Changing a nanobody against a clostridial LpdD-like protein

The starting design is a nanobody that sits against helices and loops of an LpdD-like chaperone-like domain-containing protein from Clostridia.

Target: MINKIYGVGKYAVSMSVHITTGNGLAVFISGGERPHLGGVALASPSAEIDGQQLSSCDLWTLTVPGHKDAQLAQKIAKKLCTALGEPVSVSLGVHIEHATMDEIKLLCNNVEAAADLFLKEYLKKD

Starting nanobody: QVQLQESGGGLVQAGGSLRLSCAASGNISDLNRMGWYRQAPGKEREFVAAIASVGVTAYADSVKGRFTISRDNAKNTVYLQMNSLKPEDTAVYYCASRPGKYWGQGTQVTVSS

A model of the two together, with the target as the first chain:
Amino acid sequence: MINKIYGVGKYAVSMSVHITTGNGLAVFISGGERPHLGGVALASPSAEIDGQQLSSCDLWTLTVPGHKDAQLAQKIAKKLCTALGEPVSVSLGVHIEHATMDEIKLLCNNVEAAADLFLKEYLKKD
Amino acid sequence: QVQLQESGGGLVQAGGSLRLSCAASGNISDLNRMGWYRQAPGKEREFVAAIASVGVTAYADSVKGRFTISRDNAKNTVYLQMNSLKPEDTAVYYCASRPGKYWGQGTQVTVSS
């Protein structure tokens, strides 16, 4: 299991990844003032057609009312699946009460940074 | 099925530069994650550098700042630019995709003092 934290204070984001040996990742992302689950996404490498893969990943998304978490979960699942070529599930809940647009952007950027830190560590593994 | 073909190895004096190439073919998901490894005589194979299709890179500490990994997705080719070469960089360099699954045959790099 790989754990990453990015950001400070109420803008800190935690990302925990359970690894299967190249056959999928289960990712949990939380952060902000009230940890919760707001969205879930699955990305999986697309099927081959004529011996070639025509797109990177197929996506499935489940939302809980309130809804930016599901879009961010989808973005991260797609990013990791595209980068690694393996199925990725992302469960995500990030919340700041009465967040401004700048605070929302900072949280999203911190989630992306945590994913990049994970990729840098995971790319070194056999 | 993935095929990997390395080129660009050779003999070079310390302080010199070499650029390795790895031409790859196969399914997109098998080529999203590419890397370079090396094996010196009498040592285990070690990680050198990796690149994901989304542009994220990783390097071994021993090569950071001297080596640069890059890729050309249109040609399915990964490059390793090796600058400021040291005798300790002498090894067979292997291209890999989905590390542990697909390997090239290797290219020899020899750095003389």
């Amino acid at each position: 299991m790989i754990n990453k934290i990015y950001g400070v204070g109420k803008y800190a984001v935690s990302m925990s990844v359970h690894i299967t040996t190249g056959n999928g990742l289960a990712v949990f992302i939380s952060g902000g003032e009230r940890p919760h689950l707001g969205g879930v996404a699955l990305a999986s490498p697309s099927a081959e057609i004529d011996g070639q893969q025509l797109s990177s990943c197929d996506l499935w998304t489940l939302t809980v009312p309130g809804h930016k978490d599901a879009q961010l979960a989808q973005k991260i699942a797609k990013k990791l699946c595209t980068a690694l070529g393996e199925p990725v599930s992302v469960s995500l809940g990030v919340h700041i009460e009465h967040a401004t647009m700048d605070e929302i952007k900072l949280l999203c950027n911190n989630v992306e940074a945590a994913a990049d830190l994970f990729l840098k560590e995971y790319l070194k593994k056999d | 099925q993935v095929q990997l073909q390395e080129s660009g190895g050779g003999l070079v004096q310390a302080g010199g530069s070499l650029r390795l190439s790895c031409a790859a073919s196969g399914n997109i998901s098998d080529l999203n994650r590419m890397g370079w490894y090396r094996q010196a005589p009498g040592k285990e194979r070690e990680f050198v550098a990796a690149i994901a299709s989304v542009g994220v890179t990783a390097y071994a500490d021993s090569v950071k700042g001297r080596f640069t990994i890059s890729r050309d997705n249109a040609k399915n080719t990964v490059y390793l630019q090796m600058n400021s070469l040291k005798p300790e960089d002498t090894a067979v360099y292997y291209c890999a995709s989905r590390p542990g699954k697909y390997w090239g045959q290797g290219t020899q790099v020899t750095v003389s003092s």

Its CDR1 and CDR2 loops meet target Gln53, Thr82, Ala83 and the stretch from Leu119 to Lys125, while CDR3 touches target Asp126. All structures and binding effects here are computed, not measured. Numbering is sequential along each chain, not an antibody scheme. Each round changes the nanobody and is compared with the baseline, the best design so far.

1. Problem: Arg33 in CDR1 hydrogen-bonds to the backbone of target Tyr122 and Lys125 and lies against Tyr122 and Leu123. Ala50 in CDR2 also touches Leu123. Which way does affinity shift with valine in place of Arg33 and leucine in place of Ala50? Solution: Downward, by prediction, with no reliable pose. Lost hydrogen bonds or crowding could each be responsible.

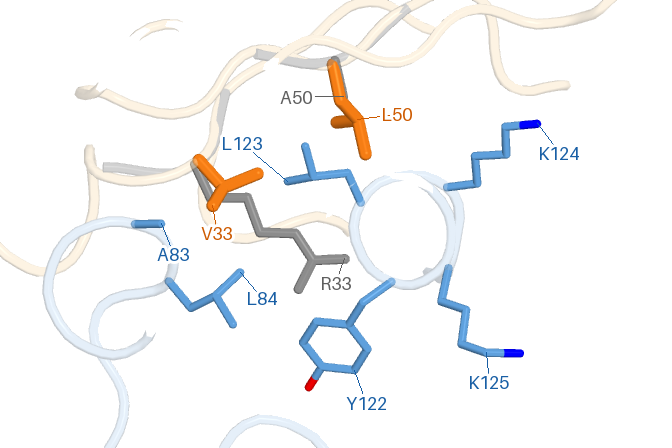
Val33 and Leu50 overlaid on the earlier pose near target Tyr122, Leu123 and Lys125, with old side chains gray, new ones orange and target residues blue. Here and below, any dashes link polar atoms that lie close in one sampled model; some don't hold up in repeat predictions, and the text doesn't count them.

2. Problem: Asn32 in CDR1 hydrogen-bonds to the backbone of target Thr82. Does threonine in place of Asn32 gain binding? Solution: No, predicted binding is about neutral, and the baseline stands. Thr32 bonds to the backbone of target Leu84 and Gly85 and touches Gly85, while Arg33 loses its Lys125 bond. The trade seems even.

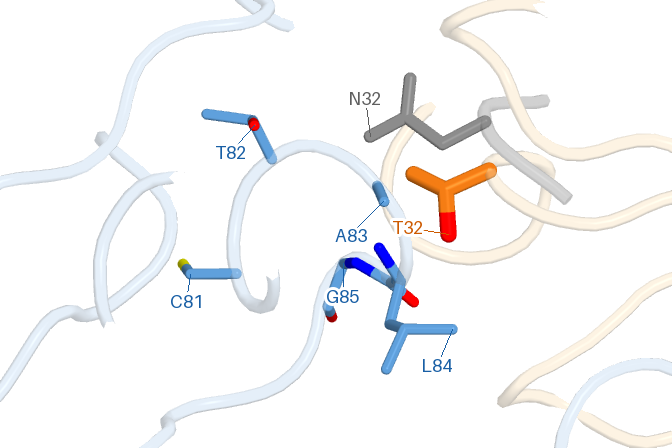
Threonine in place of Asn32, near target Thr82, Leu84 and Gly85.

3. Problem: Arg33 reaches the backbone of target Tyr122 and Lys125. What consequence does asparagine in place of Arg33 have? Solution: Predicted binding weakens, and placement becomes uncertain. Asparagine can donate hydrogen bonds but is probably too short to make these.

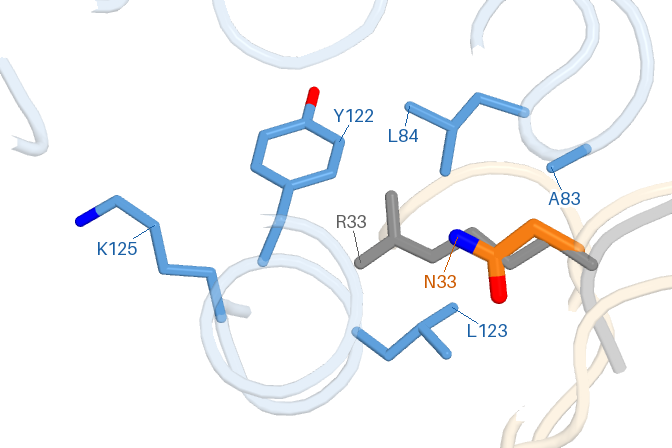
Asparagine in place of Arg33, near target Tyr122, Leu123 and Lys125.

4. Problem: Asn27 in CDR1 only grazes target Glu48. Would tyrosine in place of Asn27 strengthen the grip? Solution: Yes, the modelled grip strengthens, and this becomes the baseline. Tyr27 rests on target Gly51, although Arg33 loses its Lys125 bond. The longer side chain plausibly reaches surface that asparagine leaves uncovered.

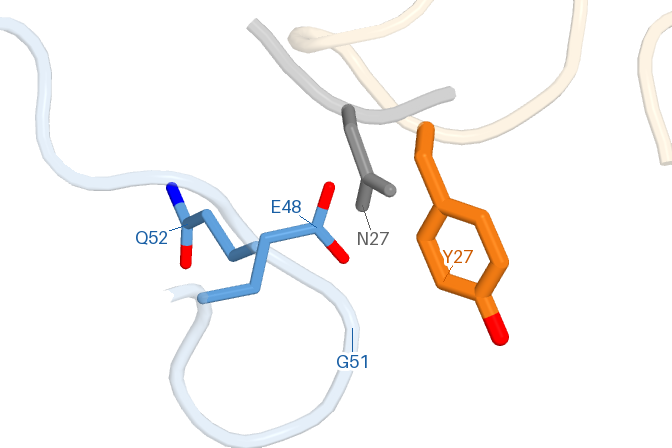
Tyrosine in place of Asn27, near target Glu48, Gly51 and Gln52.

5. Problem: In CDR2, Ala52 nestles against target Ala83 and Leu123, and Tyr59 brushes Lys124. Does binding survive methionine in place of Ala52 and aspartate in place of Tyr59? Solution: No, it is predicted to weaken greatly, leaving no dependable pose. Methionine may overfill a tight space, but the two effects cannot be separated.

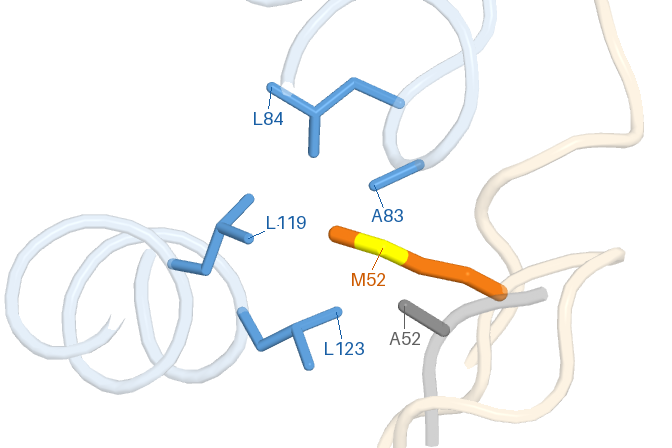
Methionine in place of Ala52, near target Ala83, Leu119 and Leu123.

6. Problem: Val56 in CDR2 touches target Leu119, and Arg98 in CDR3 forms a salt bridge with Asp126. With threonine in place of Val56 and lysine in place of Arg98, is binding worse than the baseline's? Solution: Yes, predicted binding is worse and the pose doubtful. Threonine brings a hydroxyl to a greasy contact, and lysine keeps the charge with fewer hydrogen-bonding options. Either might matter.

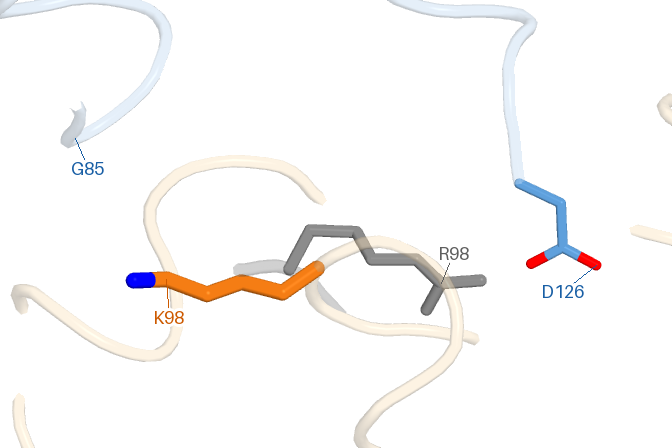
Lysine in place of Arg98, overlaid on the earlier pose near target Gly85 and Asp126.

7. Problem: Val56 lies against target Leu119. Which way does tryptophan in place of Val56 move affinity? Solution: Affinity likely drops, and no convincing pose emerges. The large ring may not fit against the target helix.

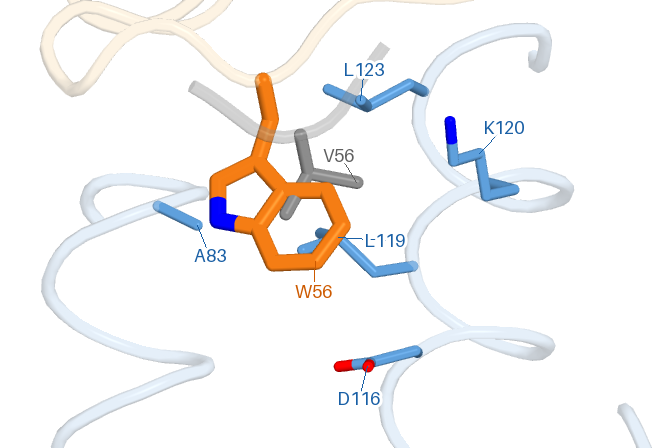
Tryptophan in place of Val56, near target Leu119, Lys120 and Leu123.

8. Problem: Tyr27 covers target Gly51, and Ala50 touches target Leu123. Do histidine in place of Tyr27 and leucine in place of Ala50 make a gain-of-binding variant? Solution: No, the predicted loss is large, with no settled placement. Leu50 features in a losing pair again, which suggests crowding without isolating it.

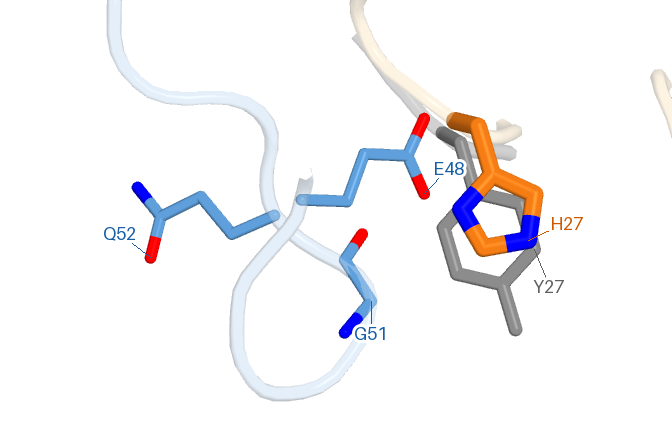
Histidine in place of Tyr27, overlaid on the earlier pose near target Glu48, Gly51 and Gln52.

9. Problem: Ala50 presents a single methyl group to target Leu123. What does isoleucine in place of Ala50 do to binding? Solution: Predicted binding becomes much weaker, and the pose is unreliable. This change alone suffices, so the gap beside Leu123 probably has little room for more than alanine.

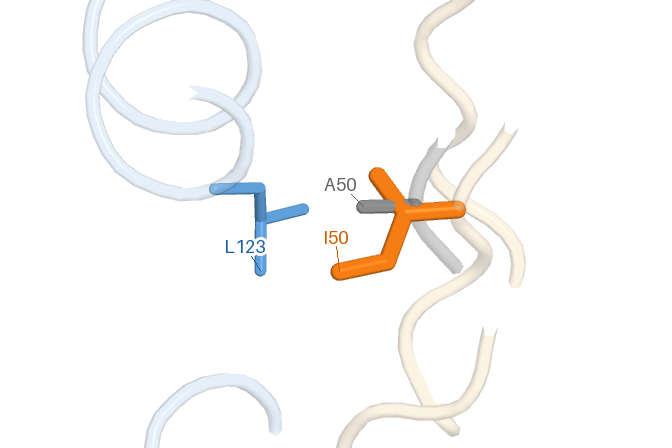
Isoleucine in place of Ala50, beside target Leu123.

10. Problem: Tyr27 rests on target Gly51. Would methionine in place of Tyr27 tighten the grip? Solution: No, modelled binding stays roughly level, so tyrosine remains. Met27 leans on target Glu48, and Arg33 regains its Lys125 bond. Arg98 trades its salt bridge for hydrogen bonds to target Asn23 and the Gly22 backbone. A ring is apparently not essential at position 27.

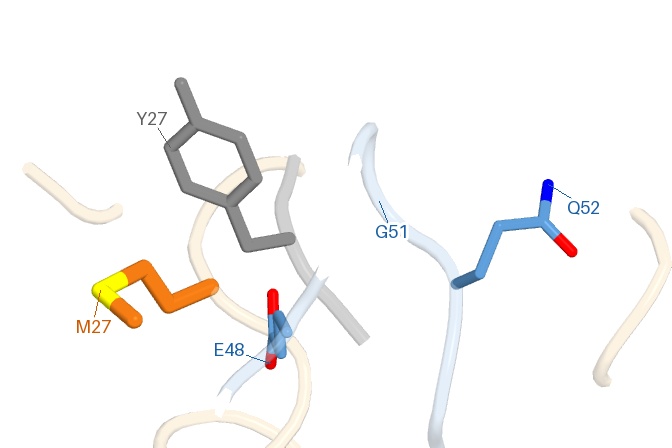
Methionine in place of Tyr27, near target Glu48, Gly51 and Gln52.

11. Problem: Arg33 bonds to the backbone of target Tyr122 and touches Leu123. Does binding come through phenylalanine in place of Arg33 intact? Solution: No, it falls sharply in the prediction, with no trustworthy pose. Phenylalanine has bulk but no donor. Together with the valine and asparagine results, this suggests a need for both reach and hydrogen bonding.

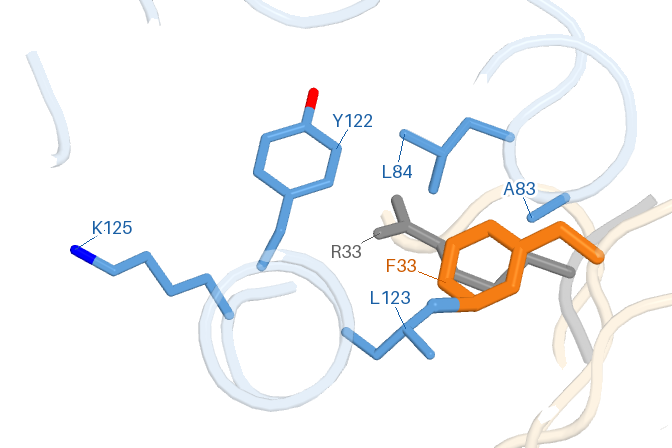
Phenylalanine in place of Arg33, near target Tyr122, Leu123 and Lys125.

12. Problem: Tyr27 touches target Gly51, and Ser53 in CDR2 bonds to the Thr82 backbone. Is the variant with leucine in place of Tyr27 and isoleucine in place of Ser53 a worse binder than the baseline? Solution: Yes, it is predicted to be worse. Leu27 finds no lasting contact, Ile53 merely skims Thr82, and Ala50 parts from Leu123. Isoleucine's bulk may displace CDR2, though either change could be the cause.

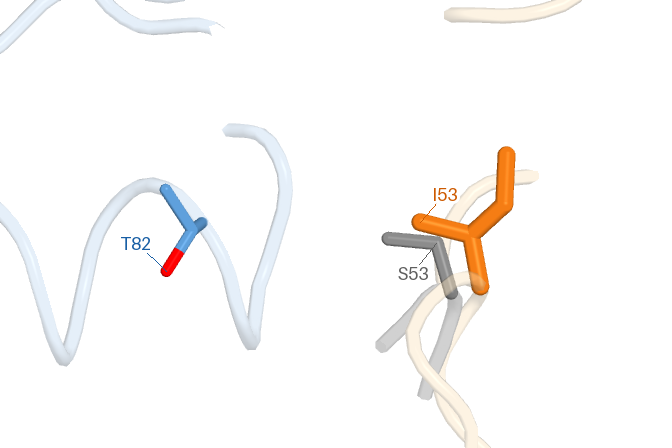
Isoleucine in place of Ser53 near target Thr82, with the old binder overlaid on the new pose.

13. Problem: Val56 contacts target Leu119. In which direction does leucine in place of Val56 shift affinity? Solution: Expected affinity falls, and placement is unclear. Leucine is also hydrophobic, so valine's compact shape seems to count.

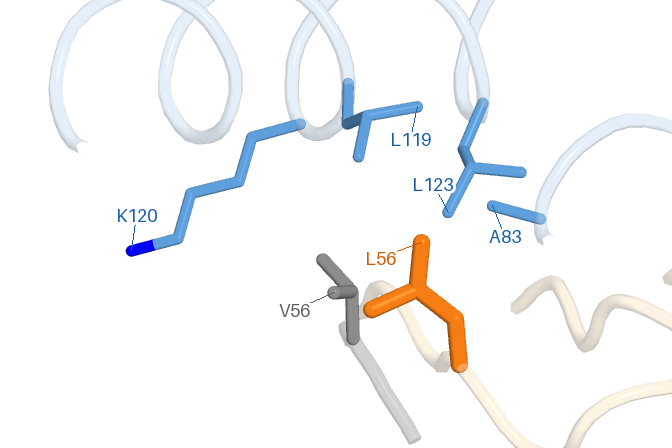
Leucine in place of Val56, near target Leu119, Lys120 and Leu123.

14. Problem: Ala58 in CDR2 sits against target Leu123 and Lys124. Should glycine in place of Ala58 count as a gain in binding? Solution: No, predicted binding drops steeply, without a credible pose. Removing the methyl group probably leaves a gap and loosens the backbone.

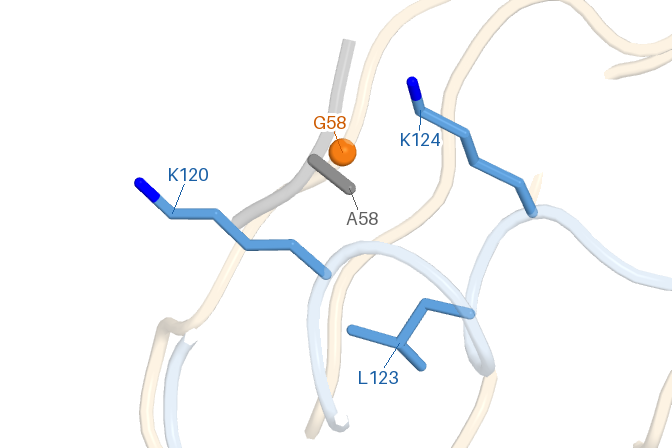
Glycine in place of Ala58, near target Lys120, Leu123 and Lys124.

15. Problem: In the baseline, Asn32 touches target Gly85. What follows from tyrosine in place of Asn32? Solution: Predicted binding becomes stronger, and this is the new baseline. Tyr32 spreads over target Thr82, Leu84 and Gly85, and the binder's Pro99 meets target Gly22. The broad ring likely covers more surface than asparagine or threonine can.

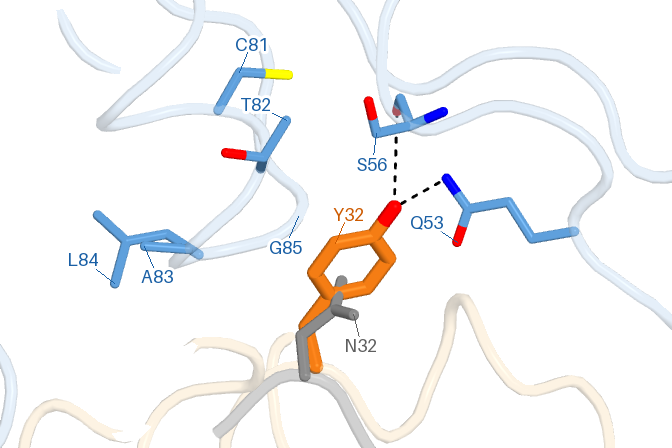
Tyrosine in place of Asn32, near target Thr82, Leu84 and Gly85.

16. Problem: In CDR2, Ser53 bonds to the backbone of target Thr82, and Val54 touches Ala83. Would alanine in place of Ser53 and threonine in place of Val54 strengthen the grip? Solution: Yes, greatly by prediction, and both are kept. Ala53 touches target Leu54 and forms a backbone-to-backbone hydrogen bond with Ala83, while Thr54 meets Thr82 and Ala83. The binder's Ile28 gains packing and a backbone bond with target Glu48, and Tyr32 reaches target Ser55. The Arg98 salt bridge and Pro99's Gly22 contact disappear. The loop may seat more closely, but neither change can be credited alone.

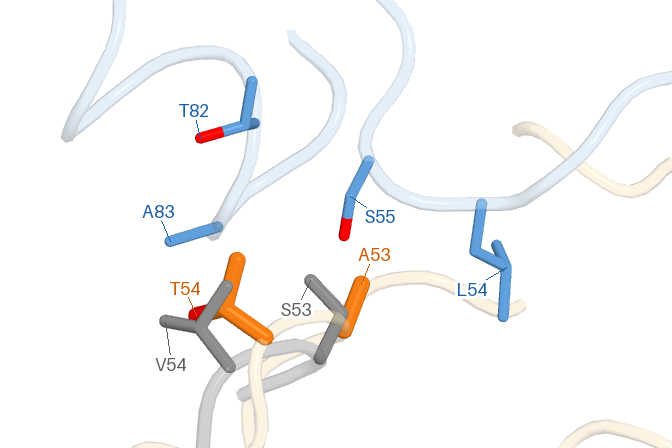
Alanine in place of Ser53 and threonine in place of Val54, near target Leu54, Thr82 and Ala83.

The best design carries Tyr27, Tyr32, Ala53 and Thr54. It is predicted to bind far better than the start, with a confidently modelled interface.

Final nanobody: QVQLQESGGGLVQAGGSLRLSCAASGYISDLYRMGWYRQAPGKEREFVAAIAATGVTAYADSVKGRFTISRDNAKNTVYLQMNSLKPEDTAVYYCASRPGKYWGQGTQVTVSS

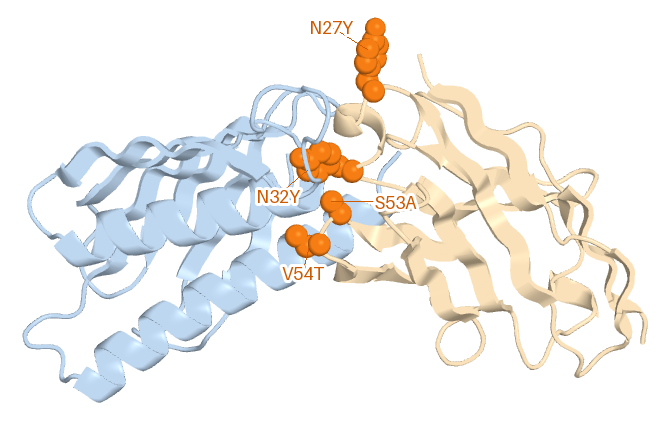
The final complex, with the target pale blue, the binder pale orange and side chains that differ from the start as orange spheres.

Against this target, the predictions favor small nonpolar side chains around its Leu119 and Leu123: the binder's Ala50, Val56, Ala58 and probably Ala52. They favor arginine at binder position 33, long enough to bond to the backbone of target Tyr122 and Lys125. Near target Thr82 to Gly85, they favor a broad tyrosine at binder position 32 and the compact pair Ala53 and Thr54. Tyrosine and methionine serve about equally at binder position 27, although Tyr27 is not among the final contacts. They argue against enlarging the binder's Ala50 or Val56, trimming Ala58 to glycine, or giving up Arg33.